Researcher: The target is the DNA/RNA-binding protein Alba: MAKNDDNKVFIGRKKTMNYVMAAMMVLNDKPVRLLARGRSISLAVDVAEIVMNRFIKGCTYGEIIVGTETITNTDGTSSNVSSMEIEIIPPKK

The starting antibody Fv, with heavy (HC) and light (LC) chains each numbered sequentially, is: VH: QVQLVQSGAEVKKPGASVKVSCKAFGYTFTDDRIHWVRQAPGQGLEWVGWINPDDGDTNYAQKFQGRVTMTRDTSISTAYMELSRLRSDDTAVYYCARGEHLTHVLDIWGQGTMVTVSS VL: DIQMTQSPSSVSASVGDRVTIACRASESISFFLNWYQQRPGKAPQLLIYAAEFLESGVPSRFSGSGSGTDFTLTINSLQPEDFATYYCQQIKSSRLTFGGGTKLEIK

Here is the predicted structure of the unmutated complex.
Amino acid sequence: MAKNDDNKVFIGRKKTMNYVMAAMMVLNDKPVRLLARGRSISLAVDVAEIVMNRFIKGCTYGEIIVGTETITNTDGTSSNVSSMEIEIIPPKK
Amino acid sequence: QVQLVQSGAEVKKPGASVKVSCKAFGYTFTDDRIHWVRQAPGQGLEWVGWINPDDGDTNYAQKFQGRVTMTRDTSISTAYMELSRLRSDDTAVYYCARGEHLTHVLDIWGQGTMVTVSS
Amino acid sequence: DIQMTQSPSSVSASVGDRVTIACRASESISFFLNWYQQRPGKAPQLLIYAAEFLESGVPSRFSGSGSGTDFTLTINSLQPEDFATYYCQQIKSSRLTFGGGTKLEIK
Repeated sequence: MAKNDDNKVFIGRKKTMNYVMAAMMVLNDKPVRLLARGRSISLAVDVAEIVMNRFIKGCTYGEIIVGTETITNTDGTSSNVSSMEIEIIPPKK
Repeated sequence: QVQLVQSGAEVKKPGASVKVSCKAFGYTFTDDRIHWVRQAPGQGLEWVGWINPDDGDTNYAQKFQGRVTMTRDTSISTAYMELSRLRSDDTAVYYCARGEHLTHVLDIWGQGTMVTVSS
Repeated sequence: DIQMTQSPSSVSASVGDRVTIACRASESISFFLNWYQQRPGKAPQLLIYAAEFLESGVPSRFSGSGSGTDFTLTINSLQPEDFATYYCQQIKSSRLTFGGGTKLEIK
């Protein structure tokens, strides 16, 4: 399943503003979690900061989880990649 | 490379049903929703609904509730819209469009399928 | 459902003109508004999303603005290929709705 929950944004190769818009749609209703691996981690931080500084002032960071995931490469070998999950909590009404 | 290709034009009589197909190319079909939008001759765009190809969940415009059924076959990356109890004012071009699963931004559209309902 | 009202329904302008098209929502939709361009005989194409952000490949002469209930699409220095009908669409509610369209004709 490309998306398992309606509060998660999986950061990949789309444009930054696509992820910003997706995060803001979730934040209209509830906390959002941004999920990224490897070089997408920098983009996830960019997305979080754009949301919080330019669009929805008063958001706070919730849980931030950093870890390592083992992936299987196309040649059958294993690689470890850094992972990050960033929770953004909308401001109180 | 990303595209949606729709089935050909249909001519139907009032009271019949029509089923239009929309085949996806160049992206993972289950990642995003398929929306259906219609346009009567000389008129504006009217949203019909969407289907989530991953789990088959649907959301229909109130106007079409009870007459429209959206389905998909993930093995051939194809979405379907069936409209029943057709009447002359259902004559329109029916478009499918890819909608981002959270935001519903419609960034890729099919070529459209003309459905003509006449006695 | 959220009603979207576009004005004007049509506009006639010359190449090089600045054209502004309005879209109003029946209730606040924040910035959850898209604009689509439909050239004669073609499928609609995404032009602007989230009120103000241009889709890839859209010329910079297009701009969008607004939030809440009132939105505008502006075309600076109109070109012949901008002959089209323009639709706004709200995406805030689970049941999406389009505006009635604005047909842009060149004098």

Modeller: All structures, and all verdicts on whether a swap helps, harms or preserves binding, are computed rather than measured.

Researcher: Is predicted binding gained or reduced with HC D32L/T103L and LC S56G?

Modeller: Reduced, so the start remains the running best. Leucines replace a charge in CDR-H1 and a hydroxyl in CDR-H3, while CDR-L2 loses a serine. Neither antibody can be placed reliably on Alba, so contacts cannot explain the drop.

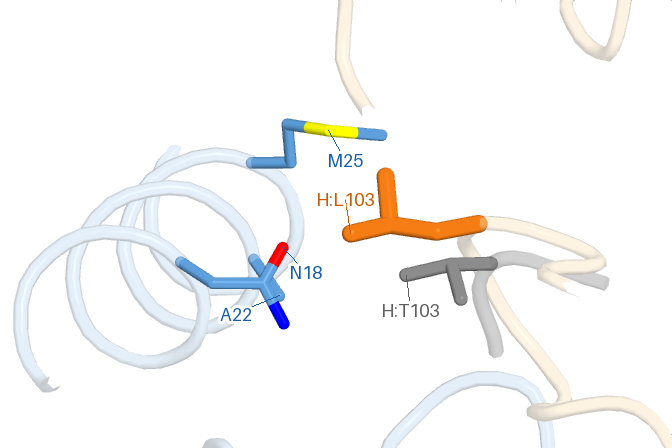
HC T103L near target N18, A22 and M25, with the old binder laid onto the new pose, the old side chain gray, the new one orange and target residues blue. Here and below, any dashes link polar atoms that lie close in one sampled model; some don't hold up in repeat predictions, and the text doesn't count them.

Researcher: What consequence does HC D31G with LC A50F have for modelled binding?

Modeller: Essentially none, and the start stays. CDR-H1 sheds a charge and CDR-L2 gains an aromatic ring, but how the antibody sits remains uncertain.

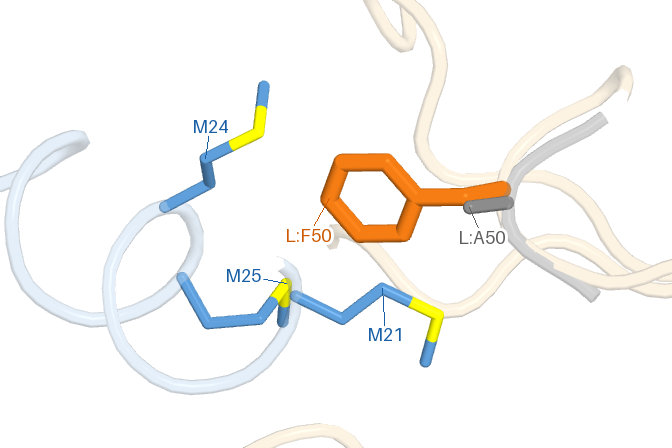
LC A50F beside target M21, M24 and M25.

Researcher: Is HC T103V with LC A50F likely to gain or lose affinity?

Modeller: Likely to lose it. Valine keeps threonine's branched shape without its hydroxyl. Both LC A50F mutants carry a second swap and lack a dependable structure, so the valine cannot be singled out.

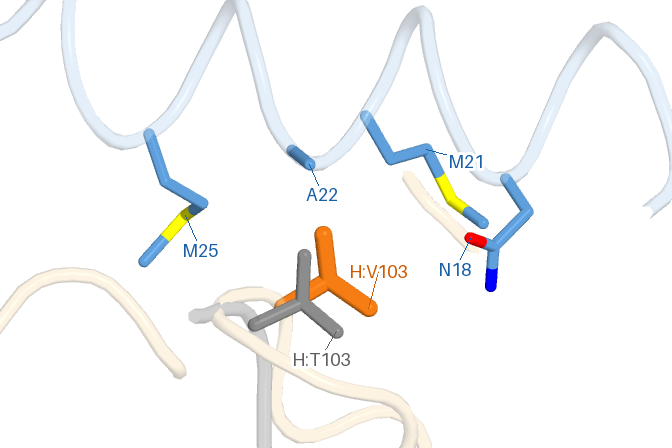
HC T103V with target N18, M21, A22 and M25.

Researcher: Is HC D54K with LC K92V bad news for predicted binding?

Modeller: Neither good nor bad, and the swaps are not kept. Reversing a CDR-H2 charge while removing one from CDR-L3 leaves the binding orientation unresolved.

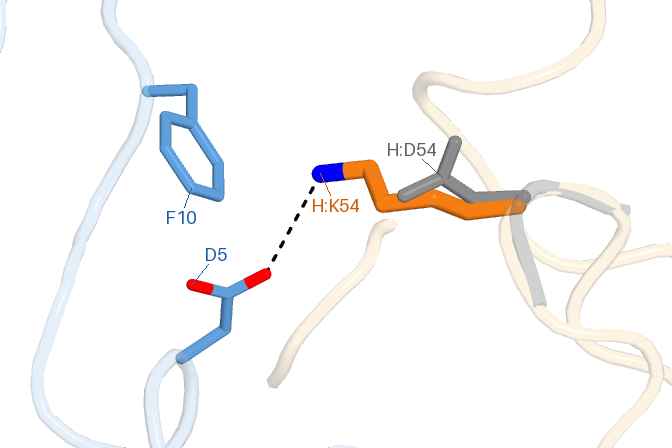
HC D54K near target D5 and F10, with the old binder superimposed on the new pose.

Researcher: Does modelled binding rise or fall with HC D54L/E100A and LC F32L?

Modeller: Neither; it is about level, so the start stays. This mutant does have a readable interface: LC L32 rests against target M25, a natural hydrophobic pairing, while HC L54 and A100 make no lasting contact with Alba.

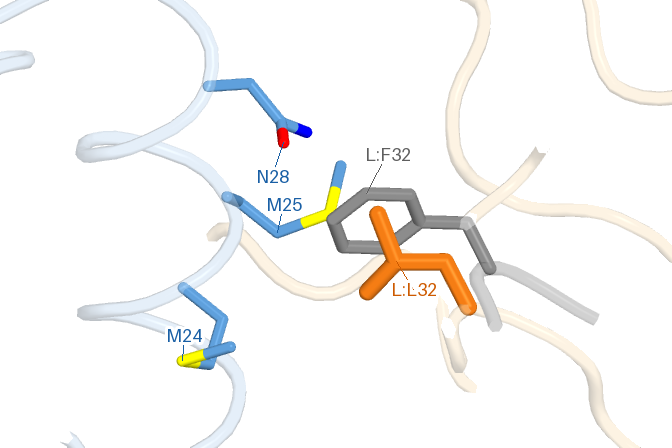
LC F32L beside target M24, M25 and N28.

Researcher: What do HC D54G/L106I and LC I91D do to predicted binding?

Modeller: They weaken it. Putting a charge in place of the hydrophobic LC I91 could be costly, but with three swaps and no trustworthy placement, that is conjecture.

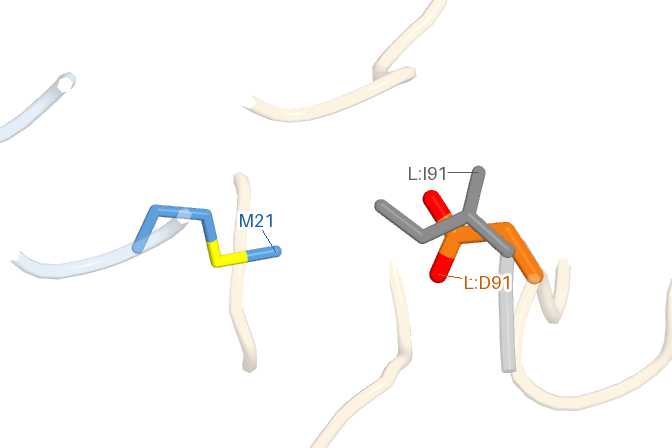
LC I91D next to target M21.

Researcher: Assess whether HC T30D with LC I91D/L96Y is likely to gain or lose affinity.

Modeller: Likely to lose affinity. LC I91D is common to this mutant and the previous one, which casts suspicion on the aspartate without isolating it. The complex is again too uncertain to interpret.

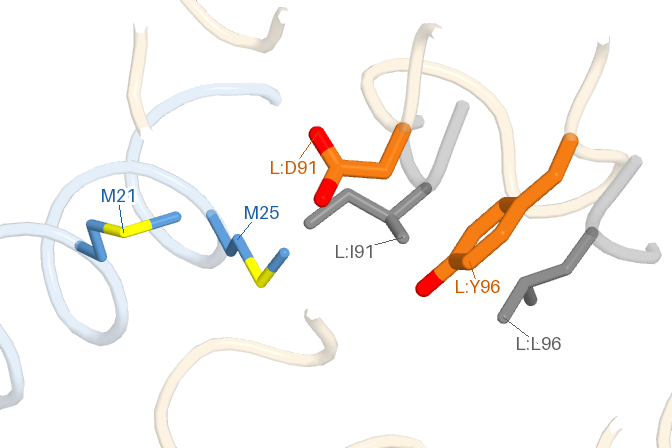
LC I91D/L96Y with target M21 and M25.

Researcher: Is LC S30Q/F31L bad news for modelled binding?

Modeller: No, it's good news, and this mutant becomes the running best. The antibody now takes a well-defined position. In CDR-L1, Q30 hydrogen-bonds to target N28, and L31 nestles against target M24 and F55, all on helices. Glutamine plausibly supplies reach that serine lacks, and leucine may fit that hydrophobic patch more easily than a rigid ring. Their separate contributions are unknown.

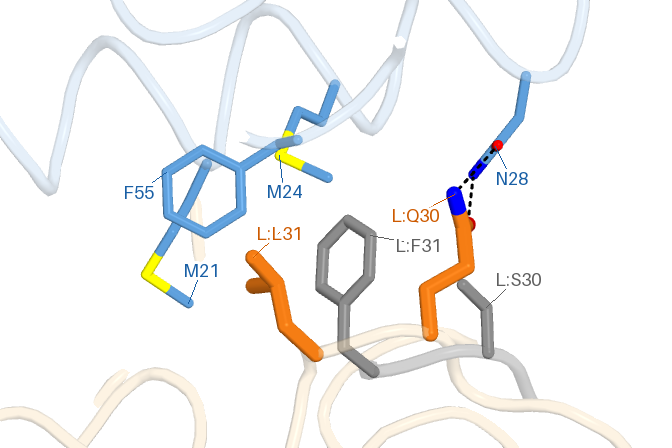
LC S30Q/F31L among target M21, M24, N28 and F55.

Researcher: From there, is predicted binding gained or reduced with HC T103F and LC Q30T?

Modeller: Greatly reduced, and the defined orientation is lost. In the running best, HC T103 fits against target M21, A22 and M25, where phenylalanine may be too bulky. Threonine at LC 30 may also be too short to keep glutamine's hydrogen bond to target N28.

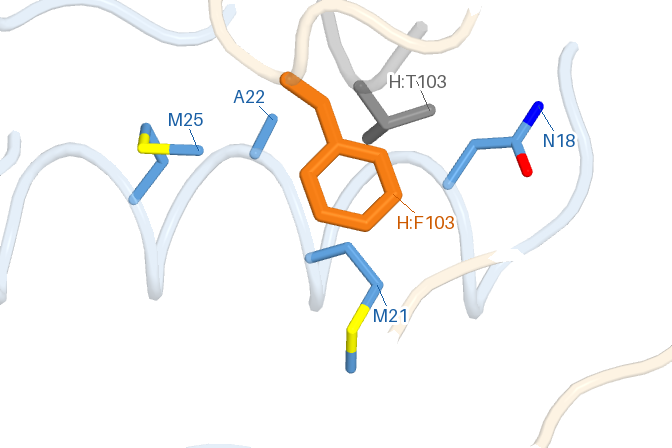
HC T103F beside target N18, M21, A22 and M25.

Researcher: What consequence does HC L102Y with LC Q30N have for computed binding?

Modeller: It becomes stronger, and both swaps enter the running best. In CDR-H3, L102 touched only target A22. Tyrosine keeps that contact, adds target V9 and hydrogen-bonds to the backbone of target F10, spanning a helix and a strand. LC N30 merely grazes target N28, where glutamine made a hydrogen bond. The contacts suggest tyrosine's ring and hydroxyl are useful, though the gain belongs to the pair.

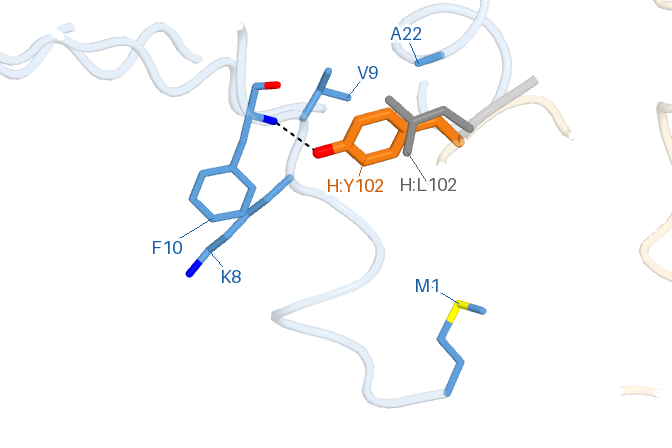
HC L102Y with target M1, K8, V9, F10 and A22.

Researcher: Is HC Y102D with LC I91D likely to gain or lose affinity?

Modeller: Likely to lose a great deal, with no reliable placement left. Aspartate lacks the ring that HC Y102 lays against target V9 and A22, and probably the reach to the F10 backbone. LC I91 was against target M25, where a carboxylate would presumably shed water with little compensation.

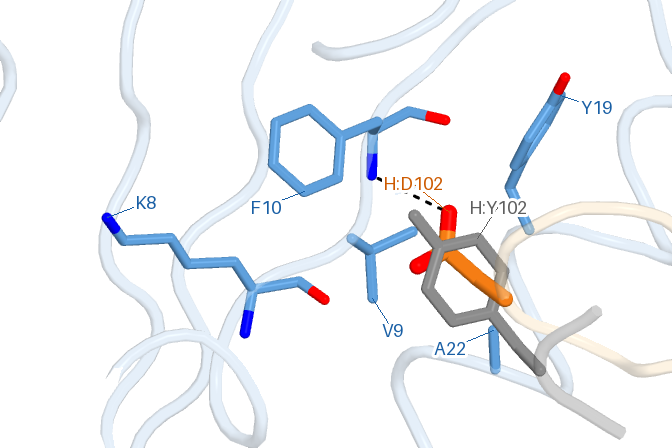
HC Y102D near target K8, V9, F10, Y19 and A22.

Researcher: Is HC Y102R/T103Y bad news for predicted binding?

Modeller: Yes, very bad, and the complex becomes ill-defined. A flexible, charged arginine replaces the ring on target V9 and A22, while a large tyrosine replaces the compact threonine on target M21, A22 and M25. Either could unseat CDR-H3.

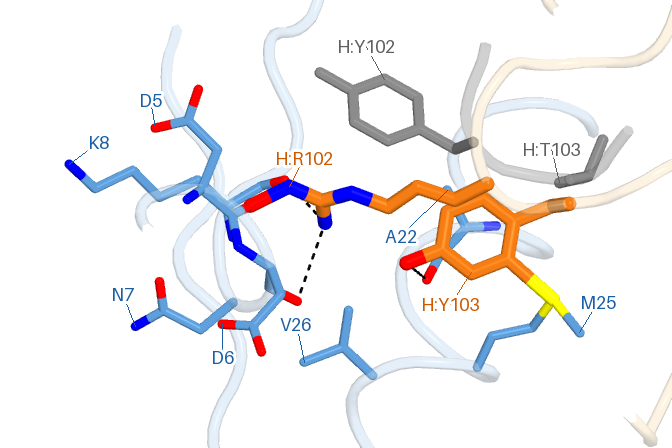
HC Y102R/T103Y with target D5, D6, N7, K8, A22, M25 and V26.

Researcher: Is modelled binding gained or reduced with HC D32W and LC A50L?

Modeller: Reduced. HC D32 formed a salt bridge with target K14; tryptophan only leans on that lysine. LC L50 keeps alanine's contact with target M21 and reaches M24, but LC L31 loses target M24 and F55, and LC S56 loses its hydrogen bond to target K15. Perhaps the larger leucine displaces its neighbours. New hydrogen bonds, from the HC D31 backbone to target K14 and from LC N30 to target N28, do not make up the difference, nor does LC F32 meeting that asparagine.

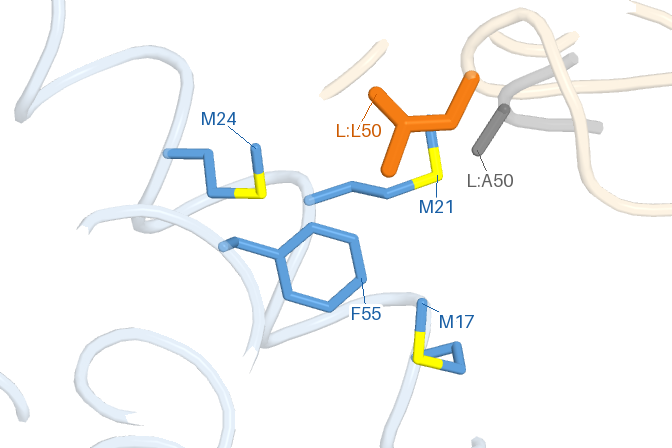
LC A50L among target M17, M21, M24 and F55.

Researcher: What does HC T103F with LC F53W do to predicted binding?

Modeller: It weakens it. HC F103 stays on target M21 and M25 but trades A22 for N18. LC W53 keeps phenylalanine's contacts with target M17 and F55 but loses R54. Elsewhere, HC V105 leaves target M21, LC I91 leaves target M25, and the bond from LC S56 to target K15 breaks. The added bulk seems to hold nearby residues away from Alba.

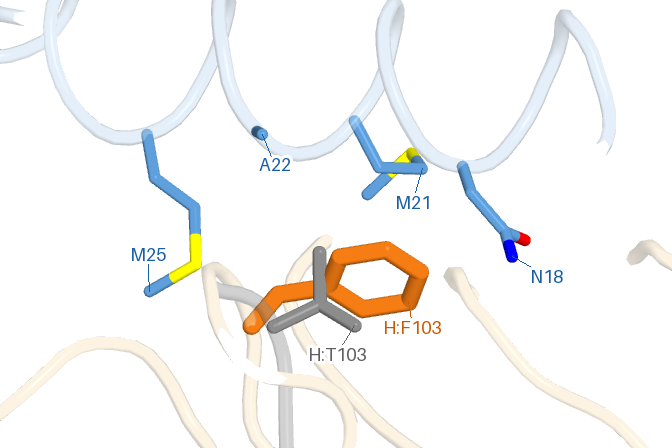
HC T103F with target N18, M21, A22 and M25.

Researcher: Assess whether HC D32S with LC I91R is likely to gain or lose affinity.

Modeller: Likely to lose heavily, and the antibody no longer settles in a clear position. Serine cannot replace the salt bridge from HC D32 to target K14, and arginine brings charge to where LC I91 met target M25. Mutants with either charge at LC 91 fare poorly, though always alongside other swaps.

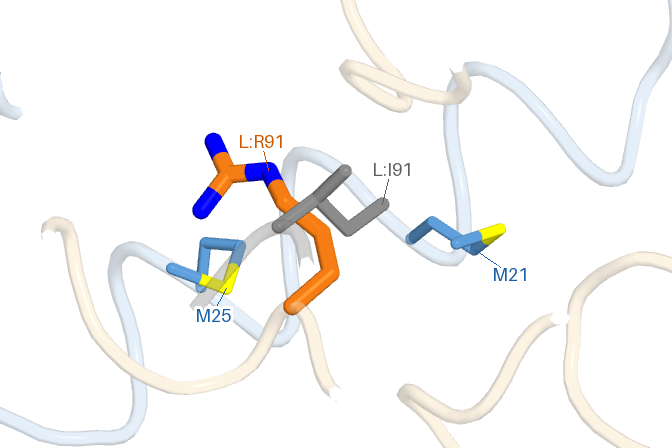
LC I91R beside target M21 and M25.

Researcher: Is LC F53Y/I91F bad news for computed binding?

Modeller: Yes. LC Y53 retains target M17 but gives up R54 and F55. LC F91 keeps target M25 and adds M21, which LC L31 also reaches, yet HC V105 loses that methionine and LC S56 loses its bond to target K15. The larger side chains appear to rearrange the packing without improving it.

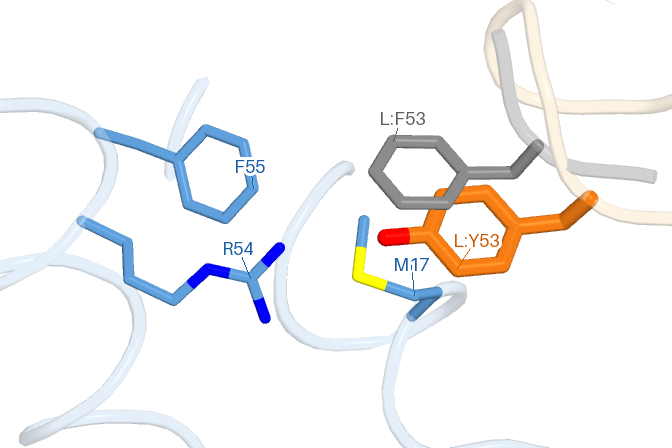
LC F53Y near target M17, R54 and F55.

Researcher: Does predicted binding rise or fall with HC Y102N and LC F53V?

Modeller: It falls sharply. HC N102 holds only target A22, losing V9 and the F10 backbone bond. LC V53 holds only target M17, losing R54 and F55, and LC L31 slips off target M24. Both replacements are probably too short to cover what the rings did.

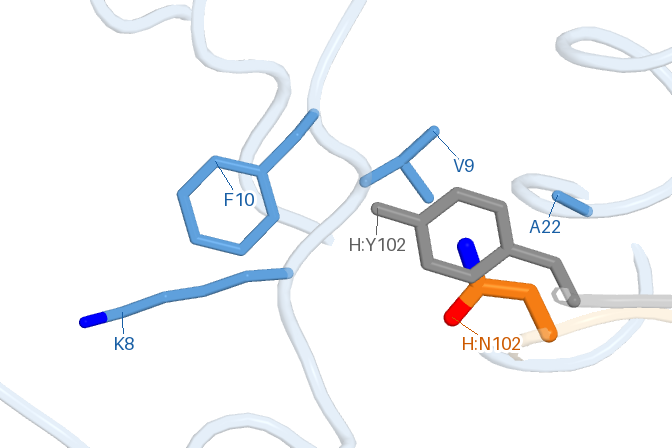
HC Y102N with target K8, V9, F10 and A22.

Researcher: What consequence do HC D57E/E100D and LC N30Q have for modelled binding?

Modeller: It becomes stronger, making this the running best. HC D100 gives up glutamate's packing against target K14 but keeps the salt bridge and adds a hydrogen bond to target N18, so the shorter acid seems well placed for both partners. LC Q30 regains its bond to target N28. Neither acid at HC 57 engages Alba consistently. No swap is isolated, and the gain comes despite HC V105 leaving target M21 and LC F53 leaving target F55.

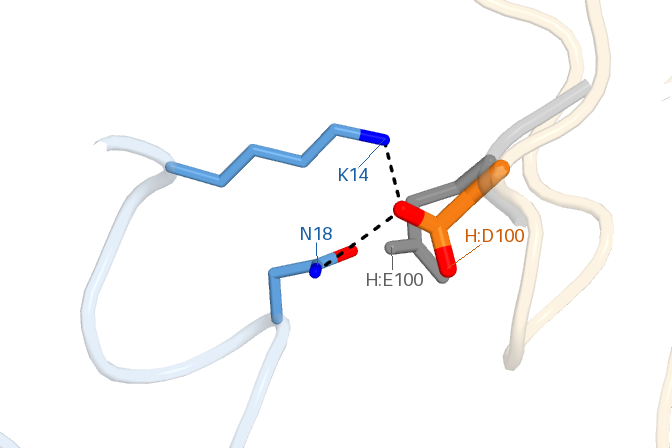
HC E100D beside target K14 and N18.

Researcher: Which design is best overall?

Modeller: That one, which differs from the start by HC D57E/E100D/L102Y and LC S30Q/F31L. It is predicted to bind far better than the start, through a confidently modelled interface. Its sequence is: VH: QVQLVQSGAEVKKPGASVKVSCKAFGYTFTDDRIHWVRQAPGQGLEWVGWINPDDGETNYAQKFQGRVTMTRDTSISTAYMELSRLRSDDTAVYYCARGDHYTHVLDIWGQGTMVTVSS VL: DIQMTQSPSSVSASVGDRVTIACRASESIQLFLNWYQQRPGKAPQLLIYAAEFLESGVPSRFSGSGSGTDFTLTINSLQPEDFATYYCQQIKSSRLTFGGGTKLEIK

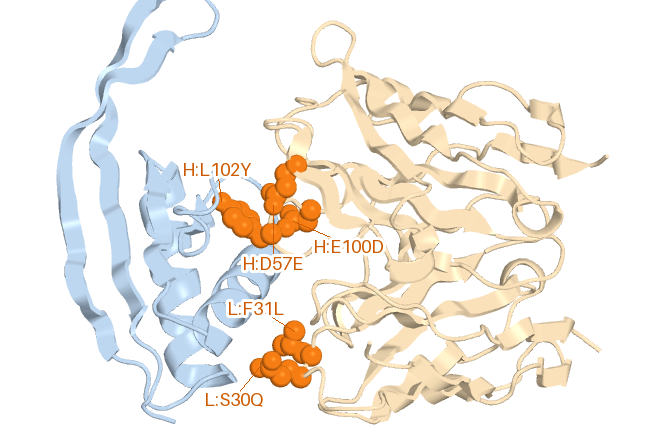
The whole final complex, with Alba pale blue, the antibody pale orange and side chains that differ from the start as orange spheres.

Researcher: What does this target want from a binder?

Modeller: The predictions favor closely fitted, largely hydrophobic cover for Alba's methionine-rich helical face. LC F32 lies over target M21, M24 and M25, and LC I91 over target M21 and M25. LC L31 takes target M24 and F55, and LC F53 takes target M17. Small side chains complete the fit: LC A50 on target M21, and HC T103 on target M21, A22 and M25.

Around that core, they favor polar partners of suitable length. These are aspartates at HC 32 and 100 for target K14, the latter also serving target N18, LC E55 and S56 for target K15, and glutamine at LC 30 for target N28. At HC 102, tyrosine both covers target V9 and A22 and bonds to the F10 backbone.

They argue against charge at LC 91, extra bulk there or at HC 103, losing the acid at HC 32, and replacing HC Y102 or LC F53. Because every mutant combines swaps, each of these preferences is an inference.